Reshaping a nanobody against a rubrerythrin domain

The nanobody covers a mostly helical surface on a bacterial rubrerythrin diiron-binding domain-containing protein, where greasy and aromatic side chains lie among charged ones. Every structure and outcome here comes from computer modelling, and none has been checked in the lab.

Target sequence: MARGAPMDQKKAYGPHEAVTLGLELEIAGYNFYTRVAQAATDYRIRDLFQHLANSEKEHRRVIKEEIEPIFAPEWYREEDQEMMAQYLRKIEKQPVFPNPEKAEAIVRGADSAIKAIDIGILAEKQAVEYFLFLRDATRDGTGKQAFDRLRLEEVKHLKLLNDLKKDLLA

Starting nanobody: QVQLAESGGGLVQPGGSLRLSCSASGGISSAANMGWYRQAPGKQRELVASIDTLIDPTTNYADSVKGRFTISRDNVEKRVYLEMNNLKPEDTAVYYCNAKILGFDYWGQGTQVTVSS

Backbone model:
Amino acid sequence: MARGAPMDQKKAYGPHEAVTLGLELEIAGYNFYTRVAQAATDYRIRDLFQHLANSEKEHRRVIKEEIEPIFAPEWYREEDQEMMAQYLRKIEKQPVFPNPEKAEAIVRGADSAIKAIDIGILAEKQAVEYFLFLRDATRDGTGKQAFDRLRLEEVKHLKLLNDLKKDLLA
Amino acid sequence: QVQLAESGGGLVQPGGSLRLSCSASGGISSAANMGWYRQAPGKQRELVASIDTLIDPTTNYADSVKGRFTISRDNVEKRVYLEMNNLKPEDTAVYYCNAKILGFDYWGQGTQVTVSS
């Protein structure tokens, strides 16, 4: 998670700001997954986390280059904007992805693979819920399809992480 | 605002059947998890059945209702249902519809189910 000004300052969360904050979360995910992949000695961990990192980068590109340029305020219902704002404030107070210093401690510590997988599972569950909400809150058909595509990719990632965890604990 | 409304409760004899329905408004169709909870007098609210569509659709049932109750979901009409068969006096409770959206719980007002001879 990027470390910026506290969200409890009266920052307005319109639909555009929600998308922009989501890009910061994708950057945090990319950085964490990349560091885990770089530190991994088990080929299965390295390959999965490199795949996750690449996917976060592609998701950021889709949002920034394909969704943001055609984004319009009327895409979202006003009532859904406040729910999104509350959610983003919750995530900022309790970020799923560790900052770079904590990430380094995790990858160098005991049980680093399982800890990284657990963080990934929580993050991917959060991403599935996030994109599901955006898909249903978005009235624009193109935006709806884009968010649903991103949601389905995160579902695949969640399955891969769960499967790998099961294999490692067997 | 997300609003949940239950219907279908009532008085029924042991062995009877009821179908509970929950309708949702305000974007509730995006909920990955919806379910039914119940609360008998003097007891804590407990899970009865849930349906989770976060990954693949899966259902979860309290042991006391397995084989007798069935949860289902109609995303087109934005409804969740609880089919209750072979009802027993211990099923007597207020039944609440629940939806989990972005980590927040939403509840209906509840519908009374009473099973007595």

Numbering runs sequentially along each chain, without an antibody scheme. Swaps are always in the nanobody, and the residues they touch are the target's. Each variant is built on the running best and compared with it, beginning with the starting design.

1. What happens with proline in place of Ala32 (CDR1) and tyrosine in place of Asp56 (CDR2)? Prediction: The variant is expected to be a stronger binder and becomes the running best. The old residues only graze the target, whereas Pro32 rests against Leu132 and Tyr56 against Lys159. Fuller packing may explain the gain, though neither swap can be credited alone.

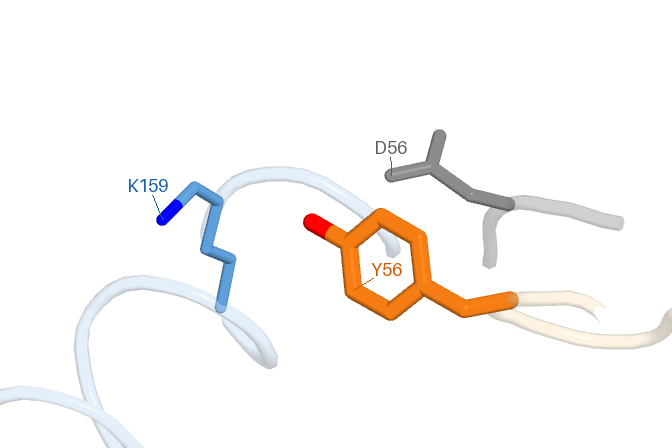
Tyrosine in place of Asp56 beside Lys159, with the old side chain gray, the new one orange and target residues blue. Each close-up shows one of several predicted models, with close polar atoms joined by dashes; some don't hold up in repeat predictions, and the text doesn't count them.

2. How does CDR3 take phenylalanine in place of Leu102 and leucine in place of Phe104? Prediction: Expected binding is about the same, so the running best stays. Phe102 keeps leucine's contacts with the target's Tyr87, Glu129 and Phe133, trades Met83 for Tyr130, and shifts its backbone hydrogen bond from Lys90 to Glu129. Leu104 still meets Gln86. Either greasy side chain seems to suit these spots.

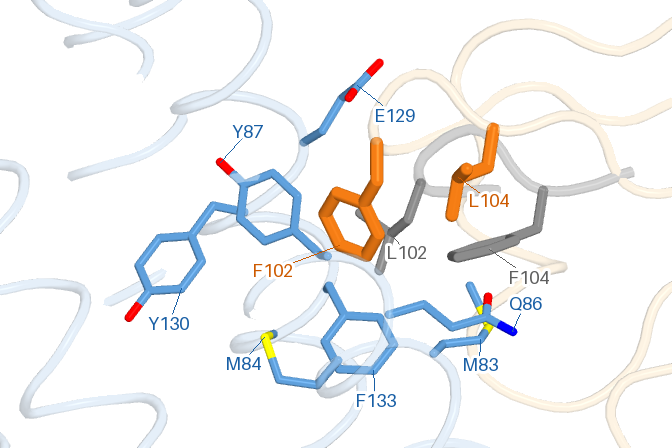
Phenylalanine in place of Leu102 and leucine in place of Phe104, near target Gln86, Tyr87 and Phe133.

3. What about histidine in place of Gly27 (CDR1) and lysine in place of Ile55 (CDR2)? Prediction: A far weaker binder is expected, and it is set aside. Gly27's backbone had hydrogen-bonded to the target's Arg77, and Ile55 had covered Val128, Val155 and Leu158. The variant has no reliable placement. A charge on that greasy patch could be costly, as could losing glycine's flexibility.

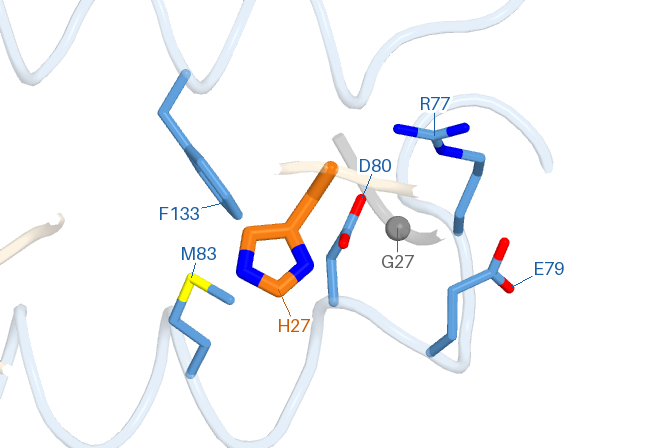
Histidine in place of Gly27, laid onto the earlier pose near target Arg77 and Asp80.

4. What comes of tryptophan in place of Ile28 (CDR1) and glycine in place of Ile101 (CDR3)? Prediction: This pair is expected to bind far more weakly and is dropped. Ile28 only brushed the target's Arg77, Asp80 and Phe133, and Ile101 its Met83, yet the binding position becomes uncertain. Such light contacts do not explain the loss.

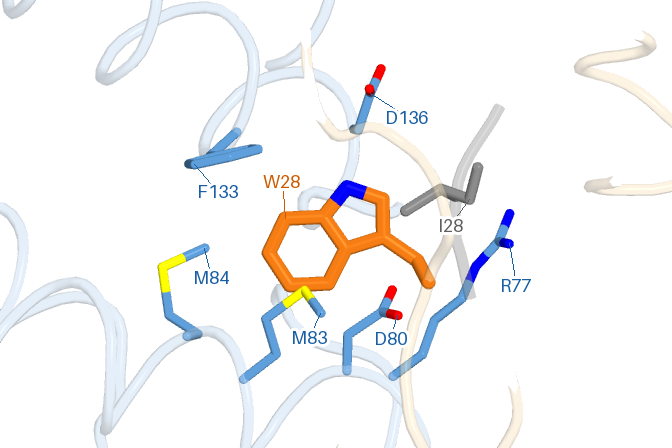
Tryptophan in place of Ile28, near target Arg77, Asp80 and Phe133.

5. And tryptophan in place of Ile28, with glutamine in place of both Tyr56 and Phe104? Prediction: Binding should be essentially unchanged, and the running best holds. Trp28 and Gln56 make no lasting contact, and Gln104 only skims the target's Gln86. Since Trp28 is tolerated here, Gly101 looks the likelier problem in variant 4, perhaps because it loosens CDR3.

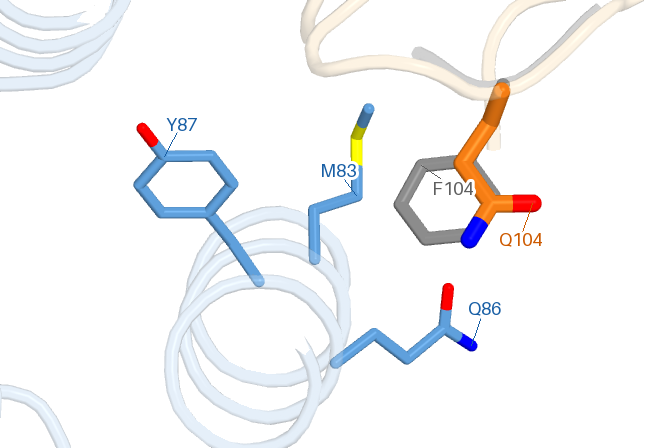
Glutamine in place of Phe104, near target Gln86 and Tyr87.

6. What follows from phenylalanine in place of Ser29 (CDR1), alanine in place of Leu54 (CDR2) and aspartate in place of Tyr56? Prediction: The result is expected to be a much weaker binder and is not kept. Ser29 had touched the target's Asp136, Leu54 its Lys125, Val128 and Glu129, and Tyr56 its Lys159. No dependable complex emerges. Alanine is probably too short to cover leucine's patch, but the other swaps may contribute.

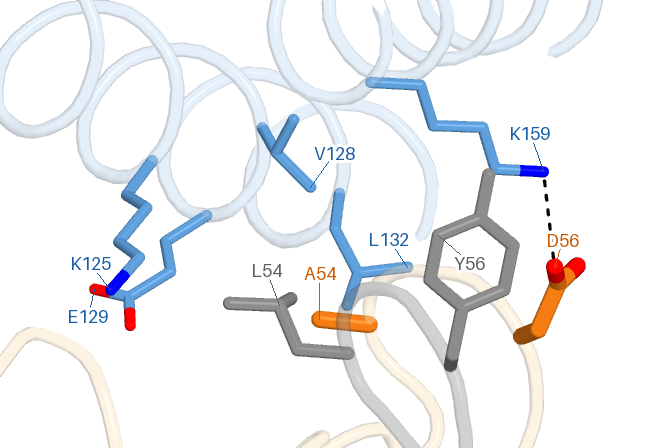
Alanine in place of Leu54 and aspartate in place of Tyr56, near target Lys125, Val128 and Lys159.

7. How about valine in place of Ile28, leucine in place of Pro32 and lysine in place of Ile55? Prediction: Far weaker binding is expected, leaving the running best as it is. Ile28's contacts were light, while Pro32 lay on the target's Leu132 and Ile55 on its greasy patch. As in variant 3, a design with Lys55 cannot be placed with confidence, which casts suspicion on that charge without isolating it.

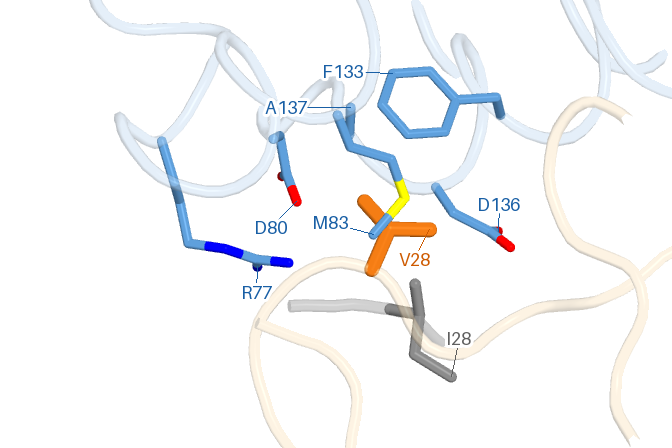
Valine in place of Ile28, near target Arg77, Asp80 and Phe133.

8. What do methionine in place of Ile55, aspartate in place of Tyr56 and serine in place of Leu102 do? Prediction: They are expected to make a far weaker binder, with an unresolved pose, and are discarded. Leu102 had nestled among the target's Met83, Tyr87, Glu129 and Phe133, a site that small, polar serine probably cannot fill. The CDR2 swaps also alter the side chains that met Val155 and Lys159.

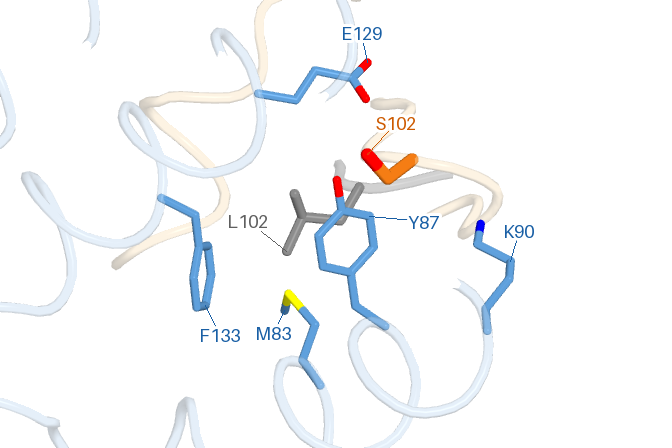
Serine in place of Leu102, laid onto the earlier pose near target Met83, Tyr87 and Phe133.

9. How does CDR1 respond to phenylalanine in place of Ser29 and alanine in place of Pro32? Prediction: Expected binding drops sharply, so neither swap is kept. Ser29 had met the target's Asp136 and Pro32 its Leu132, and now the nanobody finds no settled position. The starting design manages with Ala32, so the bulky ring at 29, shared with variant 6, is the more plausible cause.

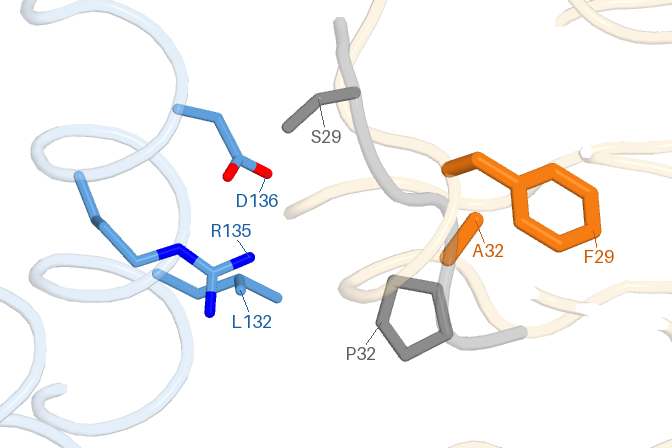
Phenylalanine in place of Ser29 and alanine in place of Pro32, laid onto the earlier pose near target Leu132 and Asp136.

10. What about glutamate in place of Leu54 and alanine in place of Gly103 (CDR3)? Prediction: This variant is expected to be a far weaker binder and is passed over. Its placement is unreliable. Gly103 had only grazed the target's Lys90, but Leu54 lay on Val128 and Glu129, where an acid would plausibly sacrifice greasy contact and meet a like charge.

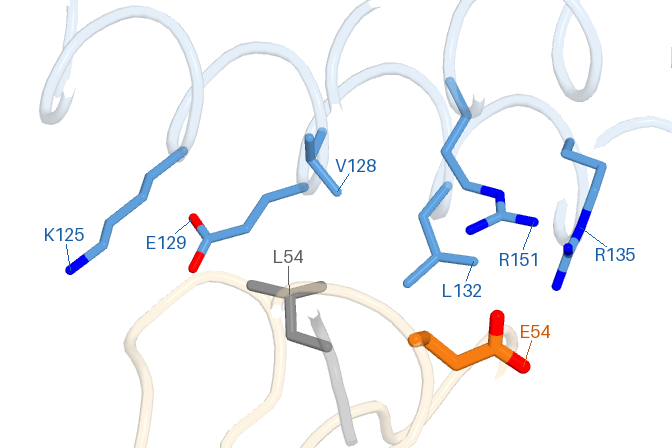
Glutamate in place of Leu54, near target Lys125, Val128 and Glu129.

11. What results from methionine in place of Ile55 and lysine in place of Leu102? Prediction: Much weaker binding is expected, and the running best stands. No convincing pose remains. Lysine brings a charge to leucine's site beside the target's Tyr87 and Phe133, which likely suits it poorly. However, Met55 is present here and in variant 8, so losing isoleucine's branched shape could also matter.

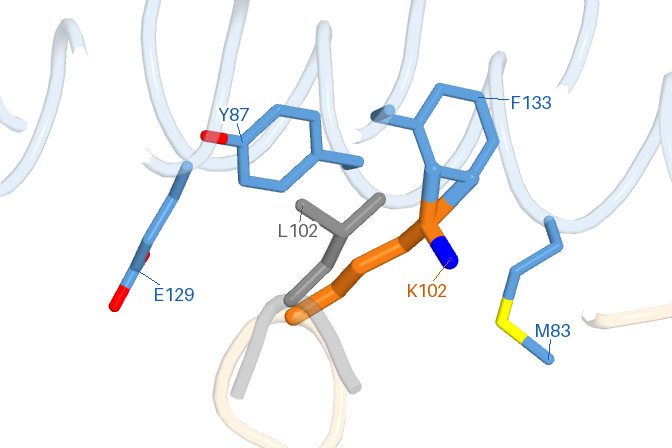
Lysine in place of Leu102, near target Tyr87, Glu129 and Phe133.

12. How do aspartate in place of Ser29 and threonine in place of Phe104 fare? Prediction: Binding is expected to stay roughly level, and the swaps are not carried forward. Asp29 forms a salt bridge with the target's Arg77 but sits close to its negative Asp136, so attraction and repulsion may cancel. Thr104 gives up Gln86 and just reaches Lys90, again suggesting that position 104 is forgiving.

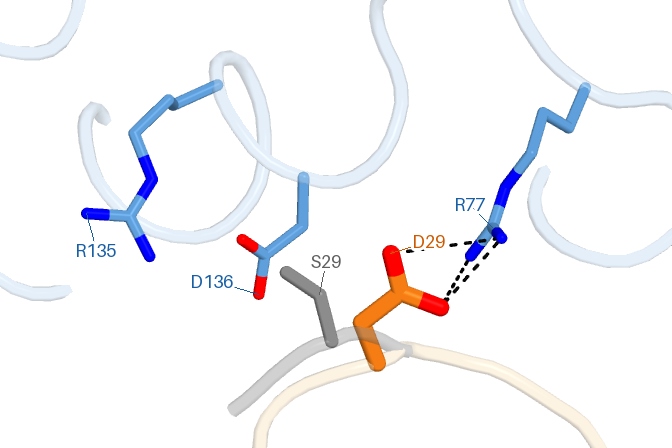
Aspartate in place of Ser29, near target Arg77 and Asp136.

13. What happens with threonine in place of Pro32 and glycine in place of Leu54? Prediction: A weaker binder is expected, so the running best remains. Thr32 meets the target's Glu129 instead of Leu132. Gly54 loses leucine's hold on Lys125, Val128 and Glu129, and only brushes Arg151 and Val155. Together with variants 6 and 10, this suggests that position 54 needs greasy bulk.

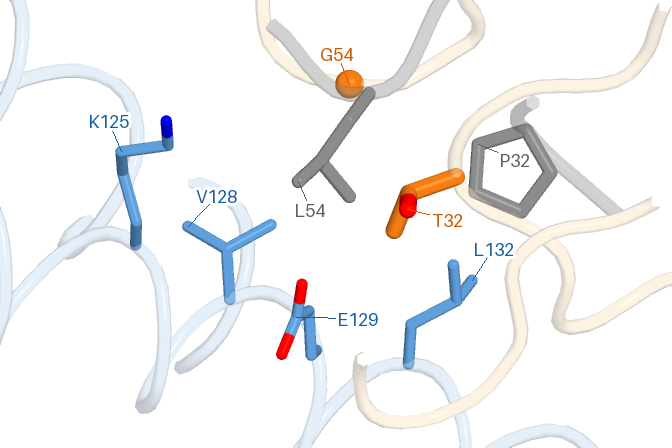
Glycine in place of Leu54 and threonine in place of Pro32, near target Val128, Glu129 and Leu132.

14. What about lysine in place of Ser30 (CDR1) and asparagine in place of Tyr56? Prediction: The variant is expected to be a far stronger binder and takes over as the running best. Ser30 had hydrogen-bonded to the target's Asp136. Lys30 stretches along Phe133, Asp136 and Ala137 and forms a salt bridge with Asp80, while Asn56 lets go of Lys159. The nanobody's Ile101 and Leu102 also gain contacts. A positive charge between two acids is a plausible reason, though the swaps arrive together.

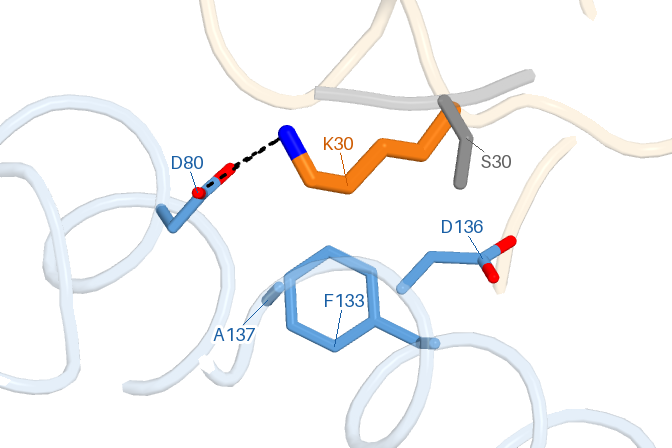
Lysine in place of Ser30 near target Asp80, Phe133 and Asp136, with the old binder laid onto the new pose.

15. What comes of serine in place of Lys30, phenylalanine in place of Ile101 and leucine in place of Gly103? Prediction: Stronger binding is expected, making this the running best. Ser30 gives up the salt bridge and hydrogen-bonds to the target's Asp136. Phe101 keeps Met83 and Phe133 and adds Glu129. Where glycine made only glancing contact, Leu103 lies against Tyr87, Lys90 and Gln126. The fuller CDR3 packing appears to outweigh the lost charge pair.

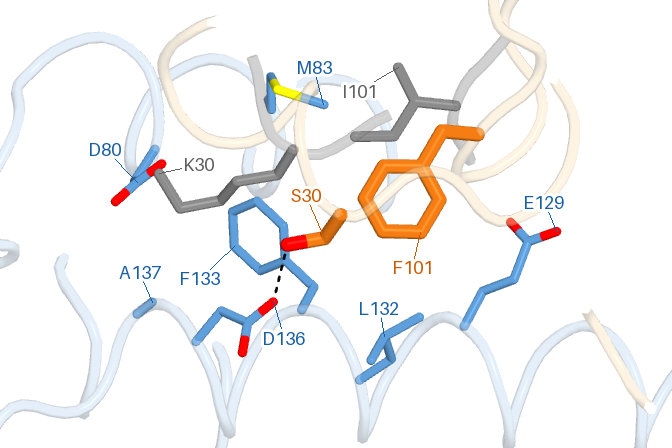
Serine in place of Lys30 and phenylalanine in place of Ile101, near target Met83, Phe133 and Asp136.

16. How does CDR3 take glycine in place of Leu103 and leucine in place of Phe104? Prediction: This is expected to be a weaker binder and is not adopted. Leu104 retains the contacts with the target's Gln86 and Lys90, but Gly103 loses Tyr87 and Gln126 and hardly reaches Lys90. Since Leu104 was tolerated in variant 2, the missing side chain at 103 is the likely cause.

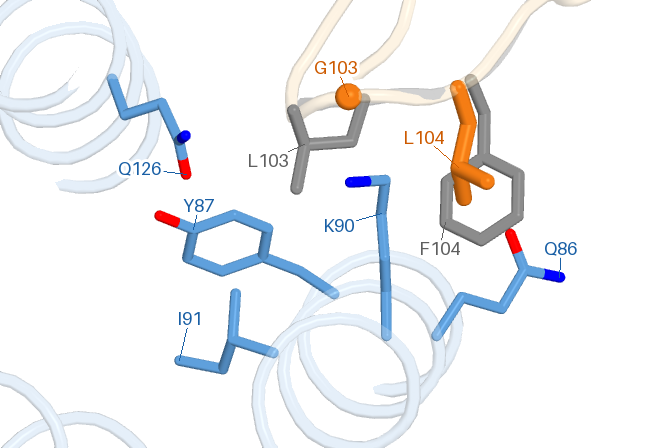
Glycine in place of Leu103 and leucine in place of Phe104, near target Gln86, Tyr87 and Lys90.

17. What do tryptophan in place of Phe101 and arginine in place of Leu103 do? Prediction: Expected binding weakens, and the running best is retained. Trp101 trades the target's Met83 for Leu132. Arg103 keeps Tyr87 and Lys90, adds Ile91, and hydrogen-bonds to Gln126 and the backbone of Gln94. The contacts offer no clear explanation, though arginine's charge beside Lys90 may offset its new bonds.

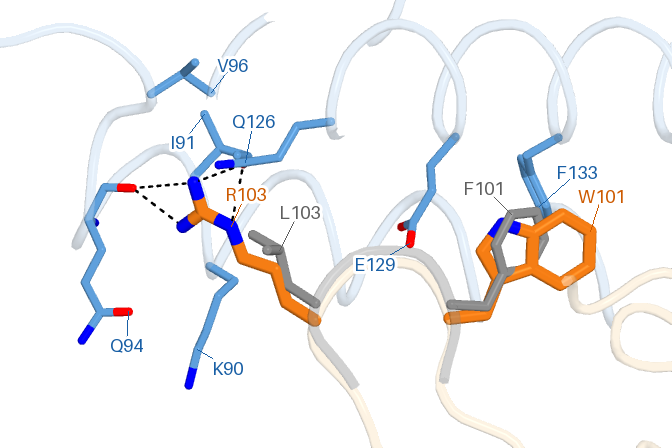
Arginine in place of Leu103 and tryptophan in place of Phe101, near target Lys90, Gln126 and Phe133.

The best design overall is variant 15, which is expected to be a far stronger binder than the start and has a confidently modelled interface. It carries proline in place of Ala32, asparagine in place of Asp56, phenylalanine in place of Ile101 and leucine in place of Gly103.

Final nanobody: QVQLAESGGGLVQPGGSLRLSCSASGGISSAPNMGWYRQAPGKQRELVASIDTLINPTTNYADSVKGRFTISRDNVEKRVYLEMNNLKPEDTAVYYCNAKFLLFDYWGQGTQVTVSS

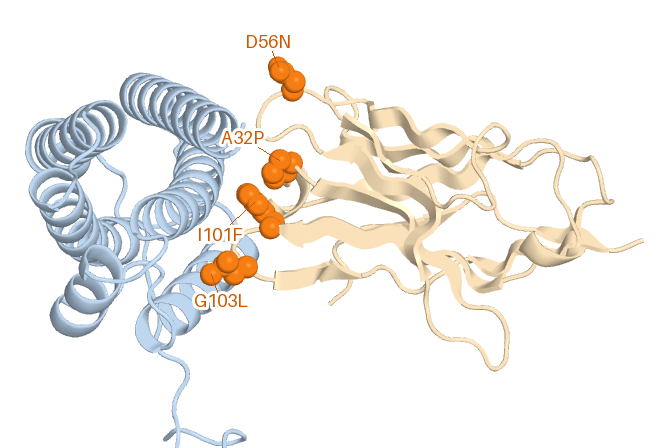
The final complex, with the target pale blue, the nanobody pale orange and side chains that differ from the start as orange spheres.

So what does this target want? The predictions favor a greasy CDR3, with Phe101, Leu102 and Leu103 covering the target's Met83, Tyr87, Glu129 and Phe133. Phenylalanine also appears acceptable at 102. In CDR2, they favor keeping Leu54 and Ile55 over the patch around the target's Val128 and Leu158. CDR1 does well with Pro32 and with serine or lysine at 30, facing the target's Asp136, while positions 28, 56 and 104 seem more tolerant.

The predictions argue against charges at 54, 55, 102 and 103, against shrinking 54 or 101 through 103, and against a bulky ring at 29. Because every variant combines swaps, each of these preferences is an inference.